# Reading a minibinder interface with a helix-turn-helix protein

The starting design is a 94-residue minibinder modelled against a helix-turn-helix domain-containing protein from Eubacteriales. Its first strand and two helices lie against a largely helical target surface, and the loop preceding its second helix reaches a neighbouring patch. Every structure and binding effect described here comes from computation, not measurement.

Target sequence: MNQKTMKALISCFVDPIDSRIIMEITEKETATAKQLAKTLTDIPQATLYRHLGKMVENNVLRVAEERPVRAVVEKVYAMASPPAQDISRLLEENQGDVYLNLFAQFSAALLREFADYAARDDINILKDGSGFSTGPIAVNLEELEELMIKIGELIAPYRTPEQAVKPGRKIHSLAIVITPPKEGGEK

Starting binder sequence: GSYRVRLYSSDPYLKPNAALIALFILGMVDERRGGDESYEAEARLDSRSGFVFFRDVVEILRAAEEAVRDLVGDEFVFPYQSRNVTFEFRARRR

Predicted complex (target, then binder):
């Protein structure tokens, strides 16, 4: 079994660009980068090509066809065959490493958003509305699940596509991180 | 083979997650059937919290692994429900 390909496909859950590419291709069966750019309008073209290249290298996607278009060859992408590996076995052998690697990728994606922001010429940290904070909560698993459901209810009015296009609104990434429980406490 | 998955959710921002879960399950189904087949599938994913955590994904996939063991015929139907997520999956070999 190819654990590298399985880990690459699992990693797509935490990469919003990869997951959106996969969504588009699975619904369309195949797509070119040009077709993807028409629906993924917020992704710079160089970034889209970089993600497509990595996904082919990692056997998440395959090049189903190459077509000549003027002086270049246009690639048609499709989903590669998913690896035939039991997810339970992968986690039993690699649970901590898989989880840490996923969180590292999640964190890197957030860091990239802040790095891109910091590189812009016309920012106003005090008025642009971003921020981050951490603090403890003391909950059991049932209380945590209920808290998350209530948070979802508060967020829901702001998550529809219609809300995103209203004048004066800007898109923020709202990331939720709940750390593993600390050792030494009663469970 | 090739895969086409129609994706559904009351929250369109969950469709990418539905796609990924569906692809993992199609991999399980395809392996059970000897590999290299093509599929038409549908997947619905909804979440009460508006989030799909890695724990949710693992729980769905583990349940699907068990369900695939009993696979017979050309169609696989897999409903799943937890407190946070509802996932519905159907796949038919082309």

## 1. Leu20Val

Leu20, in the binder's first helix, rests against target Cys12, Phe13, Ser19 and Ile22. What happens if it shrinks to valine?

Prediction: Binding is stronger, and this variant becomes the current lead. Valine keeps those contacts except Cys12, while binder Ala19 and Leu23 now reach target Ile22. A smaller hydrophobic side chain may let the helix settle closer.

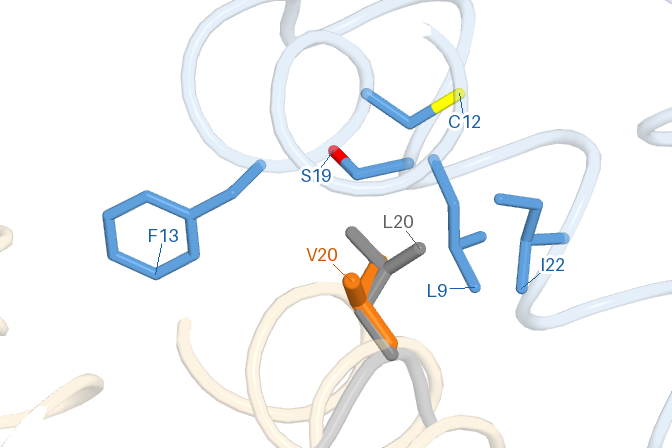
Leu20Val beside target Leu9, Cys12, Phe13, Ser19 and Ile22, with the old side chain gray, the new one orange and target residues blue. In every panel, a dashed line is a polar contact in that particular model; only those that persist from model to model count as bonds in the text.

## 2. Ser49Gly

Binder Ser49 sits in a loop, touching target Met148. Does its side chain matter?

Prediction: The substitution is expected to hurt. Glycine only grazes target Ile149 and Gly152, and binder Phe51 also loses Met148. Added flexibility probably loosens the loop.

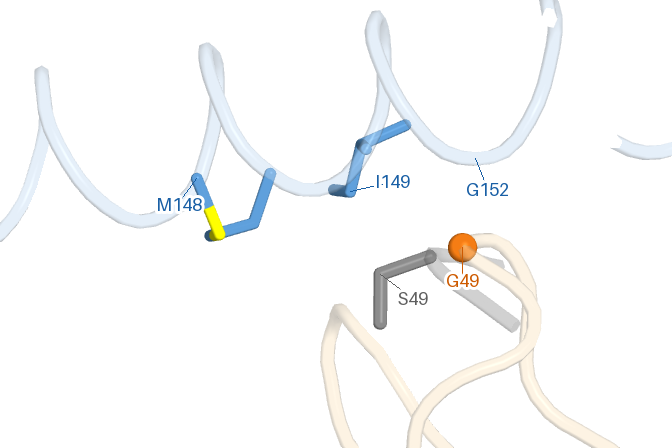
Ser49Gly with target Met148, Ile149 and Gly152.

## 3. Leu14Met

In the binder's first helix, Leu14 just brushes target Arg159. What does a more flexible methionine do?

Prediction: The modelled interaction is essentially unchanged, so leucine stays. Methionine is equally distant from Arg159, suggesting a peripheral position that accepts a similarly sized replacement.

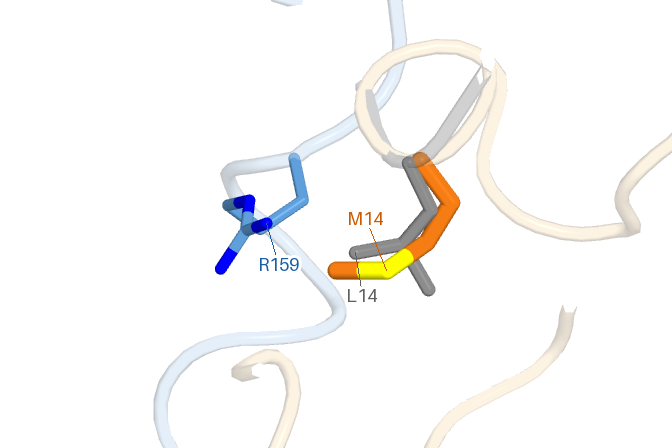
Leu14Met near target Arg159.

## 4. Phe51Ile

The binder's loop residue Phe51 nestles among target Met148, Ile155 and Ile176. Can another hydrophobic side chain stand in?

Prediction: Binding is much weaker. No reliable bound arrangement emerges, so the new contacts are unknown. Isoleucine may be too short, or the wrong shape, for the space the ring fills.

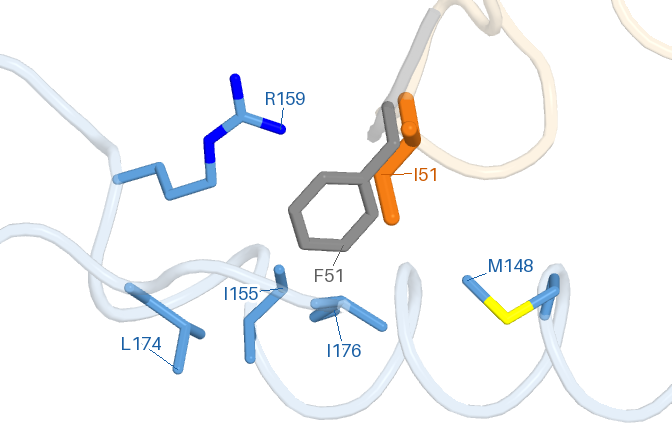
Phe51Ile among target Met148, Ile155, Arg159, Leu174 and Ile176.

## 5. Asn17Gln

Asn17, on the binder's first helix, leans on target Phe13. What follows from lengthening it by one carbon?

Prediction: The modelled interaction gets stronger, and glutamine joins the current lead. Its partner is still Phe13, so the contacts leave the gain unexplained. Perhaps glutamine's greater preference for helices contributes.

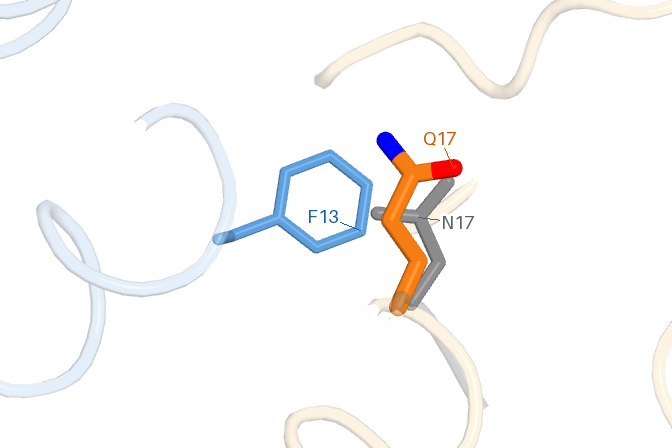
Asn17Gln beside target Phe13.

## 6. Leu23Met

Farther along that helix, binder Leu23 meets target Thr26 and Met79. How does an unbranched side chain fare here?

Prediction: This substitution is expected to help and is carried forward. Methionine retains both partners and adds target Pro82. Binder Tyr3 gains target Met79 and Ser81, and the backbone of binder Gly1 hydrogen-bonds to target Arg62. Methionine's reach and flexibility plausibly let this whole corner fit more snugly.

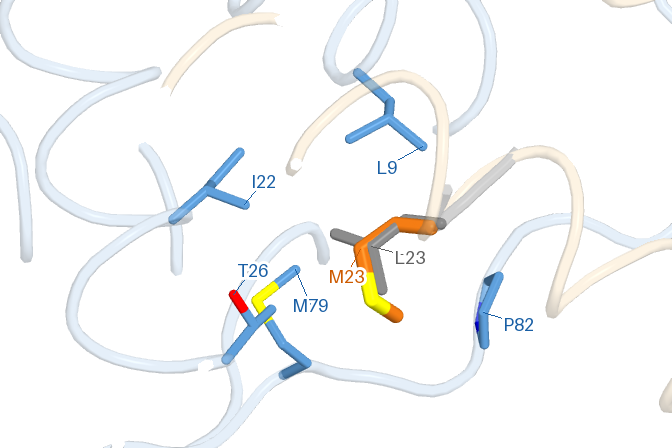
Leu23Met with target Leu9, Ile22, Thr26, Met79 and Pro82.

## 7. Glu31Arg

Binder Glu31, in the first helix, touches target Ala84 and lies near the similarly negative Asp86. What does reversing its charge do?

Prediction: Binding stays about the same, and the current lead keeps glutamate. Arginine forms a salt bridge with Asp86 and a hydrogen bond to the Ala84 backbone. The cost of shedding water and immobilizing a long side chain may offset these attractions.

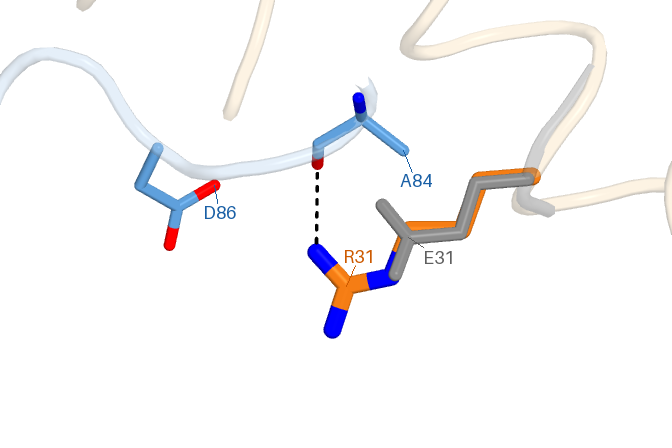
Glu31Arg beside target Ala84 and Asp86.

## 8. Leu14Tyr

Binder Leu14 still makes only glancing contact with target Arg159. What if it becomes aromatic?

Prediction: The modelled interaction gets weaker. Tyrosine gets no better hold on Arg159, and binder Arg83 loses its packing against target Glu146. The local contacts do not explain this, though the site may accommodate slender methionine more easily than a rigid ring.

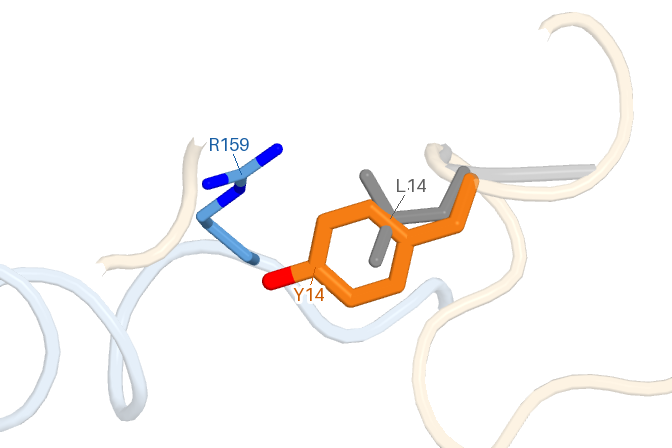
Leu14Tyr near target Arg159.

## 9. Asp11Pro

Just before the binder's first helix, Asp11 forms a salt bridge with target Arg159. How does proline compare?

Prediction: Binding is weaker. Proline finds no lasting partner on the target. Binder Tyr13 now hydrogen-bonds to Arg159, and binder Arg83 gains a salt bridge with target Glu142 while leaving Ile149. These shifts apparently cannot replace the original charge pair.

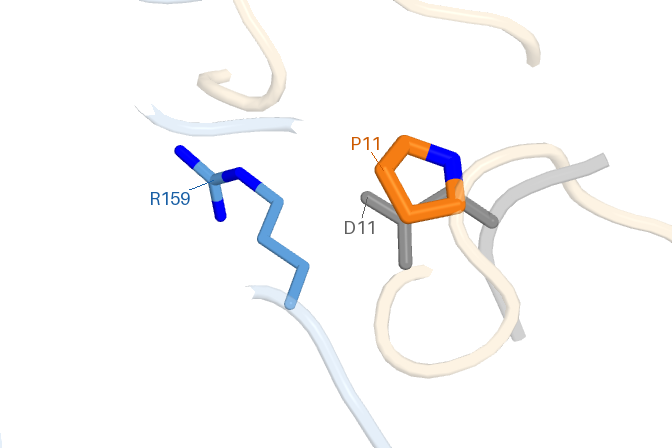
Asp11Pro near target Arg159.

## 10. Ala19Val

Ala19, in the binder's first helix, lies against target Ile22 and Met23. What do two more carbons do?

Prediction: They are expected to hurt greatly. Valine keeps Ile22 but trades Met23 for target Thr26. Binder Val5 loses both its packing and its backbone hydrogen bond with Thr26, and binder Tyr3 leaves target Met79. The added bulk seems to pry the neighbouring strand away.

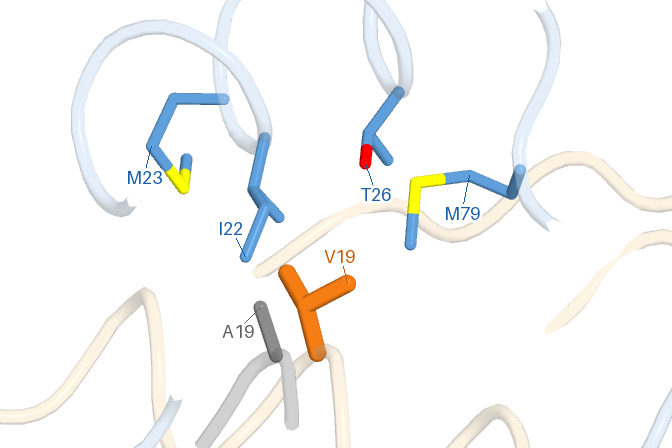
Ala19Val among target Ile22, Met23, Thr26 and Met79.

## 11. Leu7Val

On the binder's first strand, Leu7 contacts target Met23 and Glu27. What changes with the shorter valine?

Prediction: Binding is about level with the current lead, which retains leucine. Valine holds Met23 but misses Glu27, and binder Gly1 loses its hydrogen bond to target Arg62. Those lost contacts seem to contribute little.

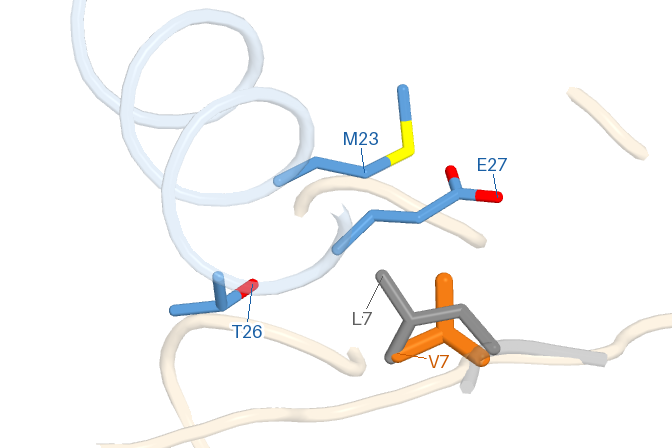
Leu7Val with target Met23, Thr26 and Glu27.

## 12. Val5Thr

Val5, on the same binder strand, rests on target Thr26 and shares a backbone hydrogen bond with it. What if a hydroxyl replaces one methyl group?

Prediction: The modelled interaction gets far weaker. Threonine keeps these contacts and even adds a hydrogen bond to Thr26. However, binder Met23 leaves Thr26, binder Tyr3 leaves target Met79, and binder Glu40 approaches the like charge of target Glu29. A polar group probably disturbs this hydrophobic cluster more than its hydrogen bond repays.

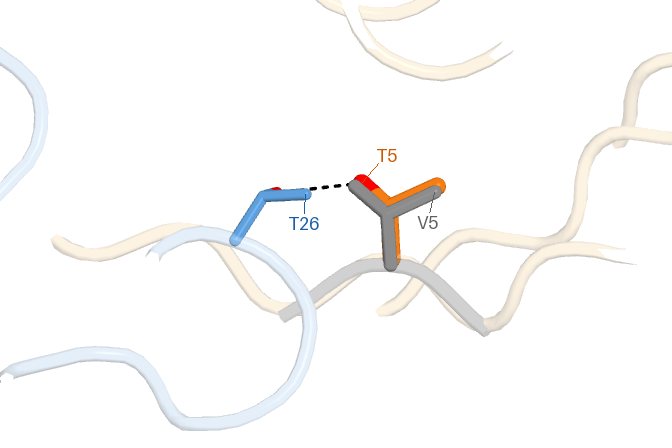
Val5Thr beside target Thr26.

## 13. Gln17Arg

The current lead's Gln17 lies against target Phe13. How does a longer, positively charged residue behave there?

Prediction: This substitution is expected to hurt badly. Arginine still touches Phe13, but binder Val20 loses target Leu9 and binder Arg83 no longer packs against target Glu146. The site may have room for a neutral amide, yet poorly tolerate a bulky charge beside hydrophobic surface.

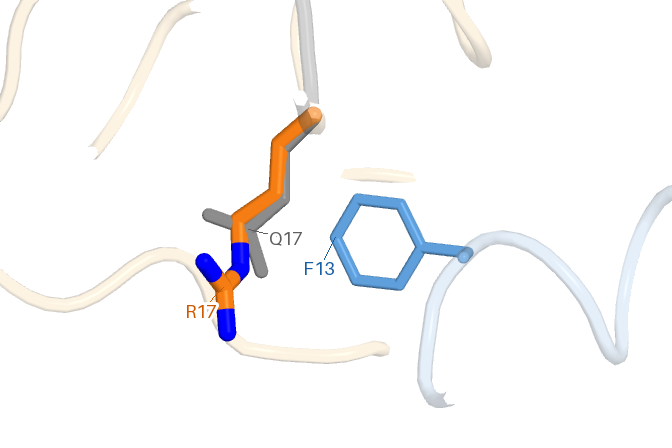
Gln17Arg beside target Phe13.

## 14. Ala19Tyr

Binder Ala19 remains tucked against target Ile22 and Met23. What happens with an aromatic ring in its place?

Prediction: Binding is far weaker. Tyrosine abandons both partners for target Thr26 and Met79, while binder Tyr3 loses Met79 and Ser81. Binder Phe24 picks up target Pro83 and Ile87, suggesting a shifted helix. As with valine, crowding is the likely cause.

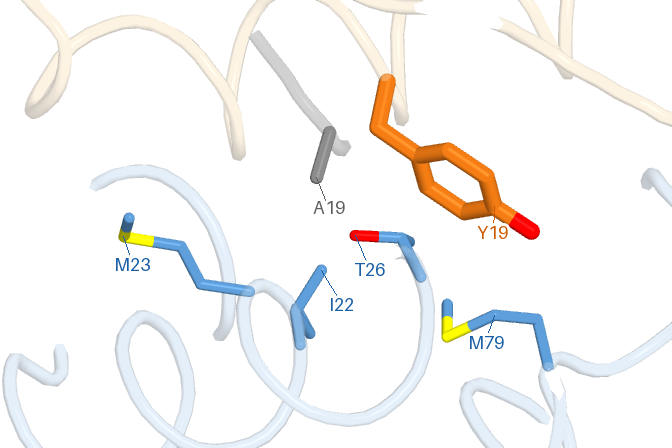
Ala19Tyr among target Ile22, Met23, Thr26 and Met79.

## 15. Glu65Tyr

In the binder's second helix, Glu65 hydrogen-bonds to the target's Ile87 and Ser88 backbone and the Ser88 side chain, while touching negatively charged Asp86. What does neutral tyrosine do?

Prediction: The modelled interaction gets much weaker. Tyrosine merely rests on Ser88, binder Arg62 loses its hydrogen bond to that serine, and binder Phe54 leaves target Leu91. The carboxylate probably caps the start of a target helix, a role worth more than the repulsion from Asp86 costs.

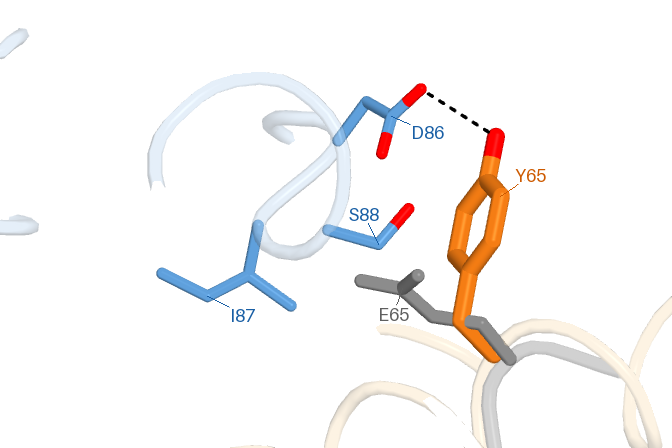
Glu65Tyr with target Asp86, Ile87 and Ser88.

## What this target wants

The best design overall is variant 6, carrying Asn17Gln + Leu20Val + Leu23Met. Its interface is modelled with confidence, and predicted binding is much stronger than at the start.

Final binder sequence: GSYRVRLYSSDPYLKPQAAVIAMFILGMVDERRGGDESYEAEARLDSRSGFVFFRDVVEILRAAEEAVRDLVGDEFVFPYQSRNVTFEFRARRR

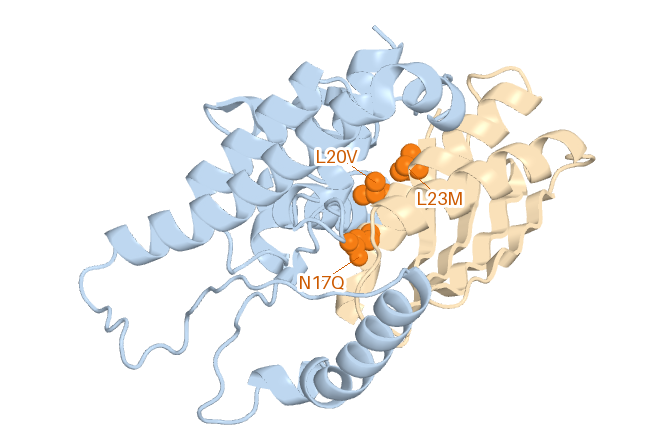
The whole final complex, with the target pale blue, the binder pale orange and side chains that differ from the start as orange spheres.

The predictions favor a closely fitted first helix on the binder: neutral Gln17 against target Phe13, tiny Ala19 and compact Val20 by target Ile22, and flexible Met23 reaching target Pro82. Alongside it, they favor nonpolar binder Val5 on target Thr26.

In the binder's loops, they favor aromatic Phe51 among target Met148, Ile155 and Ile176, serine over glycine at position 49, and acidic Asp11 facing target Arg159. The second helix does best with Glu65 accepting hydrogen bonds from target Ile87 and Ser88. Binder Phe24 and Phe54 also make hydrophobic contacts, but their importance is untested.

Binder positions 7 and 31 tolerate the replacements tried, and position 14 accepts methionine but not tyrosine. Beyond that, the predictions argue against bulk at binder position 19, arginine at 17, a hydroxyl at 5, and giving up the ring at 51 or the carboxylates at 11 and 65.